A patch of protein surface rich in methionine, isoleucine and aromatic side chains poses a problem of shape. Such groups offer few directional bonds, so a partner must cover them closely while satisfying any polar atoms it buries. The patch considered here belongs to the acyl-coenzyme A thioesterase 13-like protein of Rhagoletis zephyria, and the partner is a 92-residue minibinder. All structures and binding effects described are computed predictions, and none is a laboratory measurement.

Target sequence: MQIHFKAAPEHLNRGGFLHGGFTATIVDIVTTYALMSQPCQPGVSVDLHVTYLKAAKEGDDIFVAANTLRTGKKLAFIECVLQKHDGTIIVKGCQTKFIDL

Starting binder: GVLPIKVMEFYFDDPIKNEDEAVDLAIKIARFVREQFPNMKRIDITFELDDDPDVPGRLTIIVRFSDSGSASFVFKVESSDDVKYFERYRIQ

This is the structural model for those sequences.
């Protein structure tokens, strides 16, 4: 599953770079919504891990790829990567979902 | 808004094989949206099949929120003959 967005002023911290909280929200949503193509309901978050590797600024095109690593009976594991247009990795994320609902 | 970005488009690589899978997916997305946004006054869900014979088929499930935000779930279709346009309906 993939999404794209352009970093806009409302996505930035006071320093003019992509806000860490906004980025964590993107990771949460894309790793949850990746489960739409899986034989399970998205369930509820158990944990969310976000690694901030590089900054992004206004006008940057951000590409997000999320992949479901495993769908078990009770738990699903999803990862994602945020990259700039040139392939620079800016964020790596993962989430564990409890799907036995 | 309910989304971190006002308009979001989610592109899925796994194709939908037939109309039954498309219906099941629509039900799943409707249920998910209802559970995630229980306080939203109005949520409109529409289904669009792009069945141009010159391009691979696409099914787009568009969830529109009352704050003018939208989430589009875009799926590839394996066979357009097995998938039809769906009528728009509203979740309340």
């Amino acid at each position: 599953m993939q999404i794209h967005f352009k970093a806009a002023p409302e996505h930035l911290n006071r320093g003019g770079f992509l806000h860490g909280g906004f980025t964590a929200t993107i990771v949460d949503i894309v790793t949850t919504y990746a489960l739409m193509s899986q034989p399970c309901q998205p369930g509820v978050s158990v944990d969310l891990h976000v690694t901030y590797l590089k900054a992004a600024k206004e006008g940057d095109d951000i590409f997000v790829a999320a992949n479901t690593l495993r769908t078990g009976k009770k738990l699903a594991f999803i990862e994602c990567v945020l990259q700039k247009h040139d392939g620079t990795i800016i964020v790596k994320g993962c989430q564990t979902k409890f799907i036995d609902l | 808004g309910v989304l971190p970005i006002k308009v979001m488009e989610f592109y899925f690589d796994d194709p939908i094989k037939n109309e039954d899978e498309a219906v099941d997916l629509a039900i799943k997305i409707a249920r998910f949206v209802r559970e995630q946004f229980p306080n939203m006054k109005r949520i409109d869900i529409t289904f669009e099949l792009d069945d141009d014979p010159d391009v691979p088929g696409r099914l787009t499930i568009i969830v529109r929120f009352s704050d003018s935000g939208s989430a589009s779930f875009v799926f590839k279709v394996e066979s357009s003959d097995d998938v039809k346009y769906f009528e728009r309906y509203r979740i309340q």

The site comprises an N-terminal strand, a helical face and the loop beyond it. The binder's Pro4 and Ile5 rest near target Phe22 and Ile26, and its first strand, including Phe10, Tyr11 and Phe12, runs beside the target's N-terminus. Binder Lys28, Ile29, Phe32 and Phe73 gather around target Met36. Each step makes replacements in the current lead, initially the starting binder.

## Step 1: Positions 8 and 29

Bearing methionine 8 to leucine and isoleucine 29 to leucine, the binder is predicted to bind far less strongly. In the lead, binder Met8 grazes target Ile3, Ile26 and Ile29, while binder Ile29 lies against target Met36. The variant has no reliable bound arrangement. Both replacements preserve hydrophobicity, which suggests that shape matters, and neither is kept.

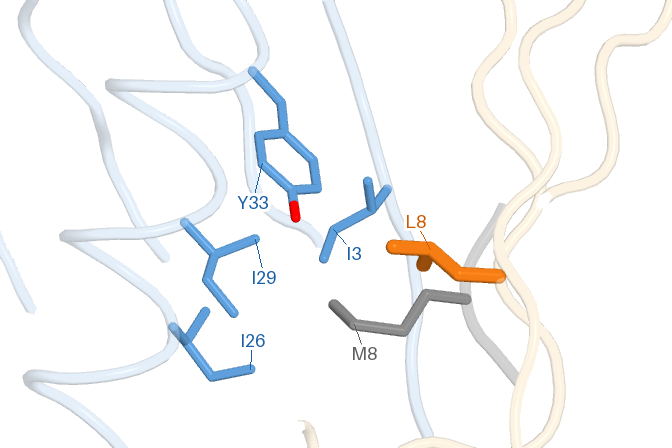
Methionine 8 to leucine in an overlay near target Ile3, Ile26, Ile29 and Tyr33, with the old side chain gray, the new one orange and target residues blue. Here and below, any dashes link polar atoms that lie close in one sampled model; the text goes by what most predictions agree on, which may be fewer bonds.

## Step 2: Positions 1 and 36

For the binder in complex with the target, glycine 1 to serine with glutamine 36 to proline is predicted to enhance affinity. Neither loop position touches the target consistently, before or after, although binder Arg31 gains a contact with target Pro42. Proline may stiffen the loop following the binder's first helix, but its contribution cannot be separated from the serine's. This variant becomes the current lead.

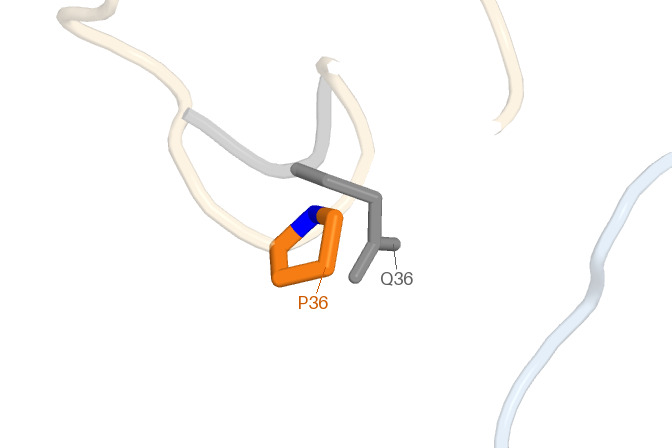
Glutamine 36 to proline, with no target residue near enough to draw.

## Step 3: Positions 9 and 33

The predicted effect of glutamate 9 to tyrosine with valine 33 to alanine is much weaker binding. Binder Glu9 only brushes target Gln2 and Ile3, and binder Val33 only brushes target Tyr33, yet the variant cannot be placed with confidence. Such slight contacts do not explain the loss. The lead stands.

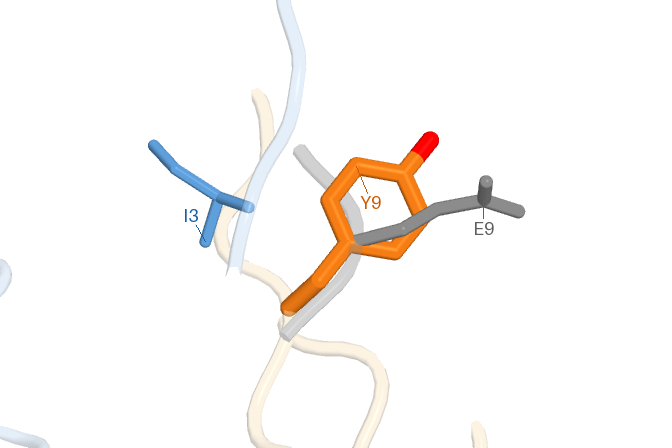
Glutamate 9 to tyrosine in an overlay beside target Ile3.

## Step 4: Positions 33 and 35

With valine 33 to isoleucine and glutamate 35 to asparagine introduced, predicted affinity falls sharply. In the lead, binder Glu35 leans on target Pro42 and binder Val33 lies at the edge of target Tyr33. No dependable complex emerges for the variant. The shorter asparagine may fail to reach the proline, or isoleucine may crowd the binder's helix. Both are discarded.

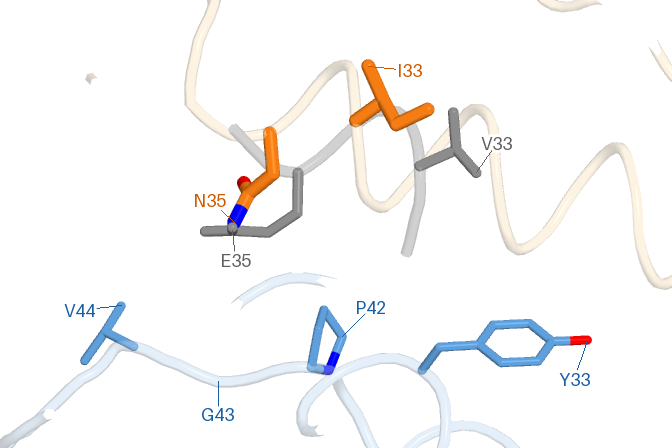
Valine 33 to isoleucine and glutamate 35 to asparagine, with target Tyr33, Pro42, Gly43 and Val44.

## Step 5: Positions 5 and 32

Against the current lead, isoleucine 5 to phenylalanine with phenylalanine 32 to tryptophan is predicted to give a far poorer binder. Binder Ile5 fits against target Phe5, Phe22 and Ile26, while binder Phe32 nestles among target Thr32, Tyr33, Leu35, Met36, Gln41 and Pro42. With both enlarged, the binding geometry becomes uncertain, possibly because these sites are already well filled. The lead is retained.

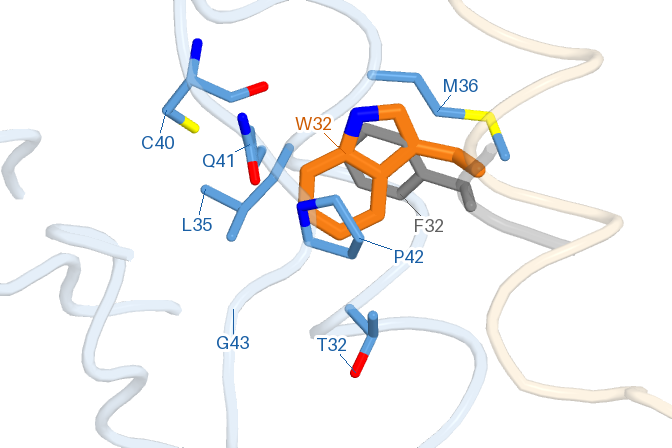
Phenylalanine 32 to tryptophan in an overlay among target Thr32, Leu35, Met36, Gln41 and Pro42.

## Step 6: Positions 4 and 9

Proline 4 to glycine with glutamate 9 to serine has this predicted effect: it greatly lowers affinity. Binder Pro4 presses its ring against target Phe22, Thr25, Ile26 and Ile29, whereas binder Glu9 is peripheral. The variant finds no convincing position. Glycine removes both the ring's nonpolar surface and its backbone restraint, making it the likelier cause. Neither replacement is adopted.

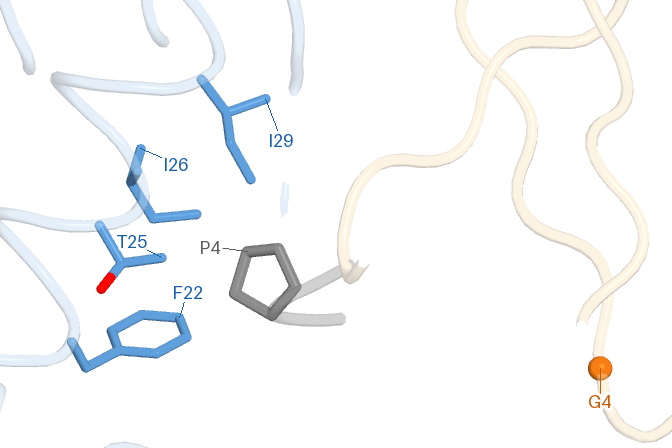
Proline 4 to glycine in an overlay against target Phe22, Thr25, Ile26 and Ile29.

## Step 7: Positions 2 and 9

Bearing valine 2 to phenylalanine and glutamate 9 to tyrosine, the binder is predicted to bind more strongly. Binder Val2 grazes target Ile29, but Phe2 makes no lasting contact, and binder Tyr9 skims target Gln2 and Ile3 just as the glutamate does. The contacts do not account for the gain, though tyrosine's preference for strands may help. Both replacements enter the lead. Since Tyr9 is tolerated here, suspicion for step 3 shifts toward the alanine at binder position 33.

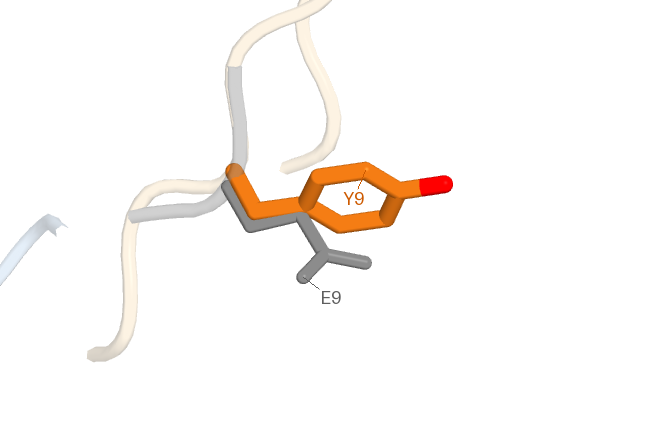
Glutamate 9 to tyrosine, with no target residue within drawing range.

## Step 8: Positions 12 and 36

In the modelled complex, phenylalanine 12 to threonine with proline 36 to aspartate is a strongly affinity-reducing change. Binder Phe12 bridges target Met1 and Met36, whose flexible, sulfur-containing side chains pack well on aromatic rings. Threonine is probably too small to do so, and losing binder Pro36 may also matter indirectly. The variant's placement is unresolved, and the lead stays.

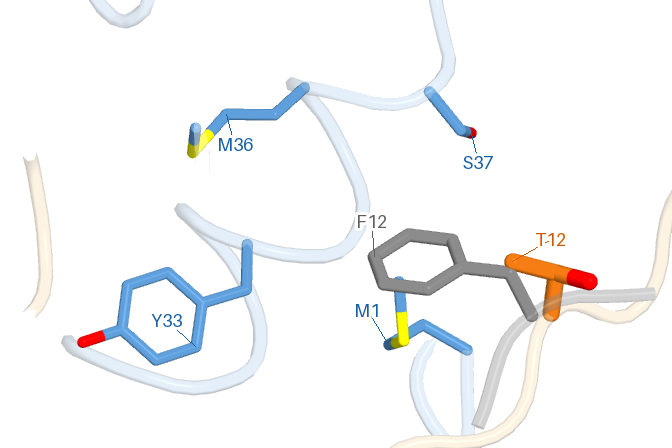
Phenylalanine 12 to threonine, with target Met1, Tyr33, Met36 and Ser37.

## Step 9: Positions 29 and 32

The expected effect of isoleucine 29 to leucine with phenylalanine 32 to glutamine is that binding gets far weaker. Binder Ile29 and Phe32 both cover target Met36, and the variant yields no trustworthy complex. Glutamine puts a polar amide where a ring meets largely nonpolar neighbours, a plausible penalty, although leucine 29 also features in the loss at step 1. Both are set aside.

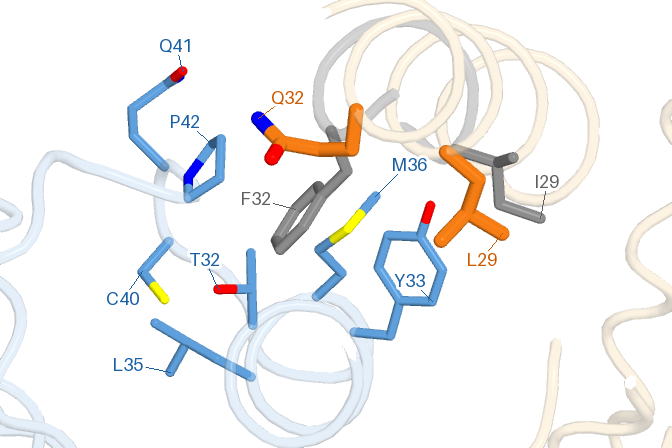
Isoleucine 29 to leucine and phenylalanine 32 to glutamine, near target Thr32, Tyr33, Met36 and Pro42.

## Step 10: Positions 4 and 8

With proline 4 to serine and methionine 8 to leucine introduced, computed affinity drops steeply. Serine offers a hydroxyl to the mostly nonpolar patch around target Phe22 and Ile26 that binder Pro4 covers. Binder Met8 touches target Ile3 and Ile26 only lightly, but its replacement cannot be cleared of blame. No well-defined complex results, and the lead is unchanged.

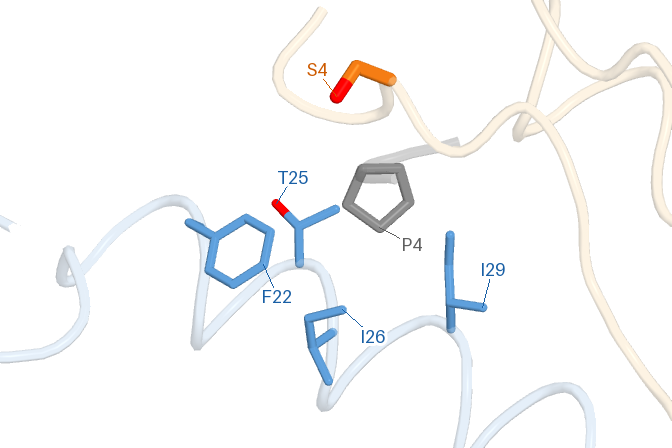
Proline 4 to serine in an overlay against target Phe22, Thr25, Ile26 and Ile29.

## Step 11: Positions 9 and 32

Relative to the current lead, tyrosine 9 to valine with phenylalanine 32 to isoleucine is predicted to leave a much poorer binder. The binder docks differently, with its position 9 moving from target Gln2 and Ile3 to graze His4 and Phe5. Binder Ile32 meets target Ile29, Thr32 and Met36, but lacks the ring's contacts with target Tyr33, Leu35, Gln41 and Pro42. Hydrophobicity alone seems insufficient here, and the variant is dropped.

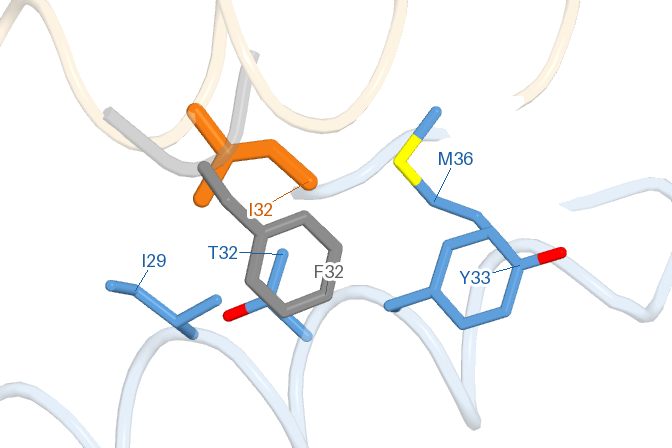
Phenylalanine 32 to isoleucine in an overlay with target Ile29, Thr32, Tyr33 and Met36.

## Step 12: Positions 10 and 31

The predicted consequence of phenylalanine 10 to tyrosine with arginine 31 to histidine is a large loss of affinity. Binder Phe10 sits among target Met1, Ile3, Ile29 and Tyr33, where an added hydroxyl could be buried without a partner. Histidine, meanwhile, lacks the long chain that binder Arg31 lays on target Pro42. Either could explain why no clear binding mode appears. The lead remains.

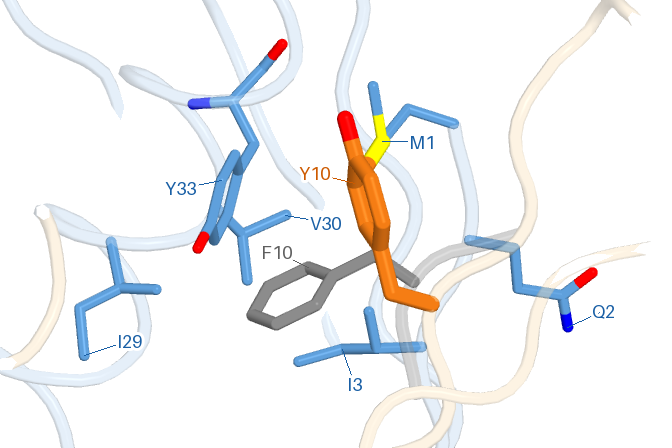
Phenylalanine 10 to tyrosine, surrounded by target Met1, Ile3, Ile29, Val30 and Tyr33.

## Step 13: Positions 31 and 73

Bearing arginine 31 to histidine and phenylalanine 73 to leucine, the binder is expected to hold the target far less strongly. Binder Phe73 reaches from the fourth strand to target Tyr33 and Met36, and leucine offers them less surface and no aromatic face. However, binder Arg31, which meets target Pro42, is again replaced, so the cause is ambiguous. The variant docks unreliably and is not kept.

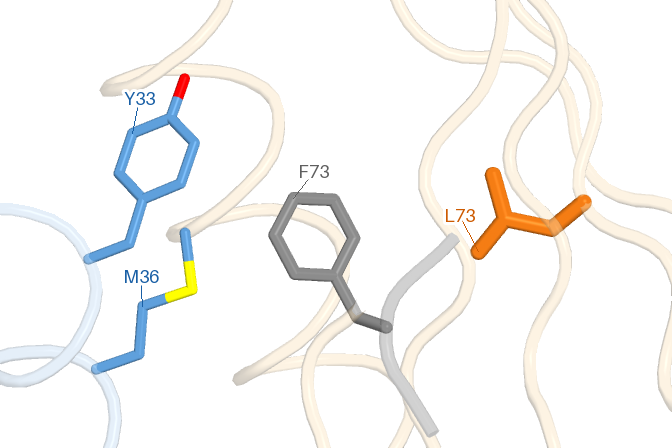
Phenylalanine 73 to leucine in an overlay beside target Tyr33 and Met36.

## Step 14: Positions 11 and 33

For the bound pair, tyrosine 11 to isoleucine with valine 33 to tryptophan is predicted to reduce affinity severely. Binder Tyr11 forms a backbone hydrogen bond with target Gln2 and also packs against it. Isoleucine could in principle keep that bond, yet the variant has no settled placement. Lost ring packing may be responsible, or tryptophan may not fit where binder Val33 skirts target Tyr33. The lead stands.

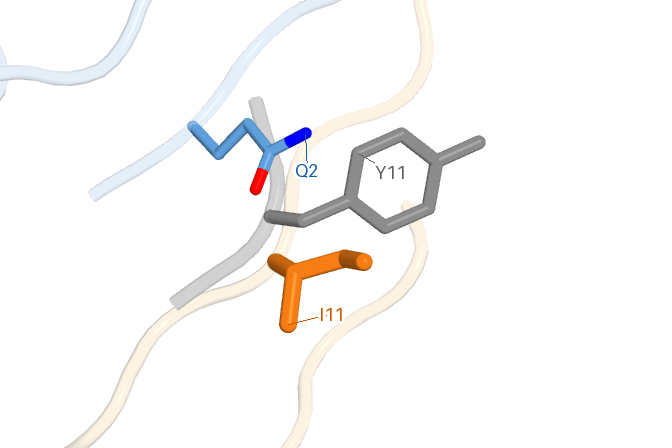
Tyrosine 11 to isoleucine beside target Gln2.

## Step 15: Positions 11 and 29

The computed effect of tyrosine 11 to lysine with isoleucine 29 to alanine is markedly weaker binding. Lysine substitutes a flexible, charged chain for the ring beside target Gln2, and alanine removes most of the side chain that meets target Met36. Packing may thus suffer in two places, and no credible complex forms in the model. Neither is carried forward.

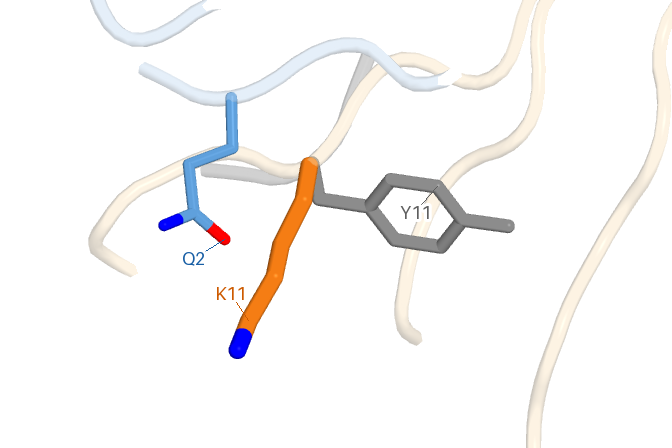
Tyrosine 11 to lysine beside target Gln2.

## Step 16: Positions 4 and 31

With proline 4 to tyrosine and arginine 31 to serine introduced, predicted affinity falls a long way, leaving the docking uncertain. Tyrosine has ample surface for target Phe22 and Ile26, but lacks proline's compactness and hold on the backbone. Serine is probably too short to inherit binder Arg31's contact with target Pro42. The lead is retained.

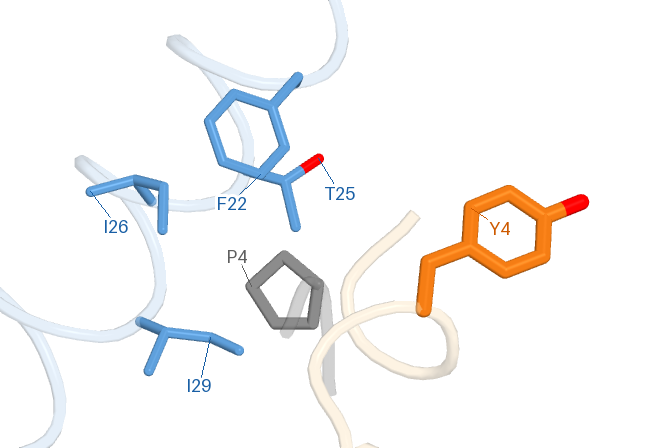
Proline 4 to tyrosine in an overlay against target Phe22, Thr25, Ile26 and Ile29.

## Step 17: Positions 32 and 73

Against the current lead, phenylalanine 32 to glutamine with phenylalanine 73 to alanine is predicted to make a far poorer binder. In the lead, both rings contact target Tyr33 and Met36. The variant adopts another orientation, in which binder Gln32 touches and hydrogen-bonds to target Tyr33 while binder Ala73 has no persistent contact. The new bond apparently cannot repay the lost packing, and the variant is discarded.

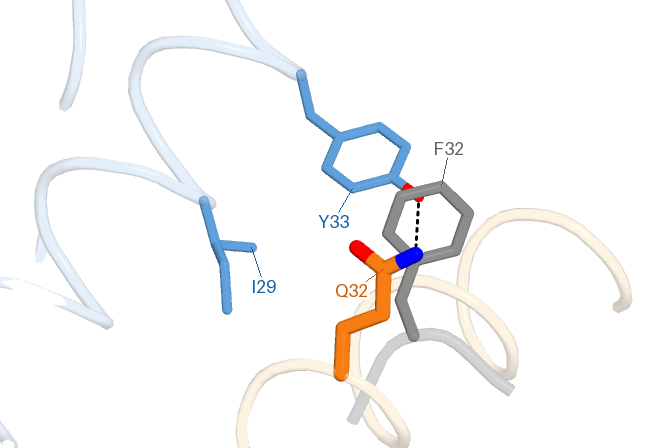
Phenylalanine 32 to glutamine in an overlay with target Ile29 and Tyr33.

## Step 18: Positions 4 and 11

In the model, proline 4 to serine with tyrosine 11 to glutamate lowers affinity greatly. The binder gives up the ring that covers target Phe22 and Ile26 along with the one beside target Gln2, and its position becomes indeterminate. Glutamate's weaker preference for strands might also loosen the backbone pairing. The lead stays.

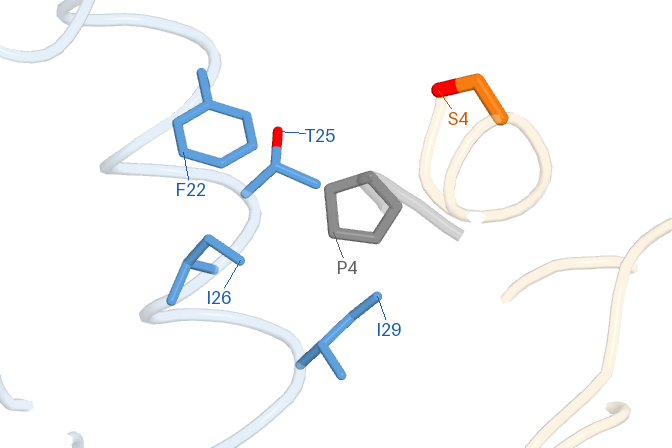
Proline 4 to serine in an overlay near target Phe22, Thr25, Ile26 and Ile29.

## Step 19: Positions 29 and 31

Bearing isoleucine 29 to glycine and arginine 31 to glutamine, the binder is predicted to bind much less strongly. Glycine removes the side chain facing target Met36 and tends to destabilize helices, while glutamine shortens the reach toward target Pro42. Either may underlie the absence of a reliable complex, and neither is adopted.

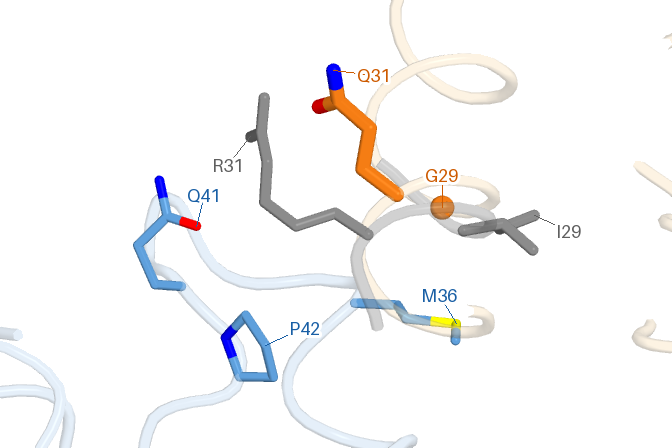
Isoleucine 29 to glycine and arginine 31 to glutamine, with target Met36, Gln41 and Pro42.

## What the site asks of a binder

The best design is the lead from step 7, carrying glycine 1 to serine, valine 2 to phenylalanine, glutamate 9 to tyrosine and glutamine 36 to proline. It is predicted to bind far better than the starting binder, through a confidently modelled interface.

Final binder: SFLPIKVMYFYFDDPIKNEDEAVDLAIKIARFVREPFPNMKRIDITFELDDDPDVPGRLTIIVRFSDSGSASFVFKVESSDDVKYFERYRIQ

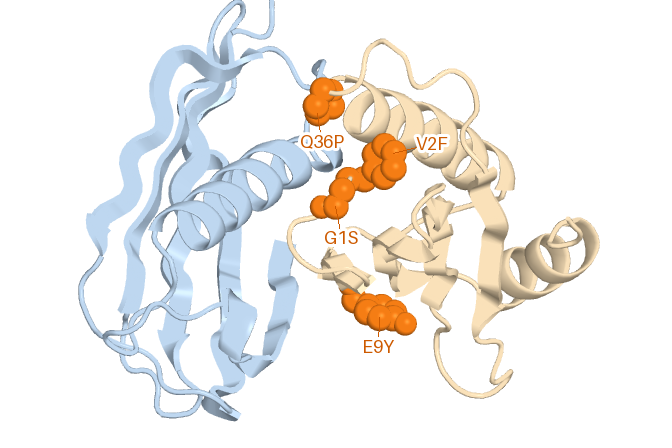
The whole final complex, with the target pale blue, the binder pale orange and side chains that differ from the start as orange spheres.

The predictions favor preserving the central contacts and varying the margins, where all the retained replacements lie. Because replacements come in pairs, the preference at any single position remains an inference.

On the binder's side, the favored pattern is compact Pro4 and aliphatic Ile5 against target Phe22 and Ile26, Phe10 against target Ile3 and Tyr33, and Phe12 between target Met1 and Met36. Binder Tyr11 pairs its backbone with target Gln2. Binder Phe32 and Phe73 present aromatic rings to target Tyr33 and Met36, with branched Ile29 helping to enclose the methionine. At the rim, the long chains of binder Arg31 and Glu35 rest on target Pro42. Binder Lys28 hydrogen-bonds to the backbone of target Met36 and Gln38, and binder Asp14 to target Ser37, though neither is tested by replacement.

The predictions disfavor shrinking the nonpolar contact residues, making them polar or simply enlarging them. Even conservative exchanges appear among the large losses, as does every variant at binder Met8 or Val33, despite their slight contact with the target. In these models, the site favors nonpolar side chains of closely matched shape, bordered by hydrogen bonds.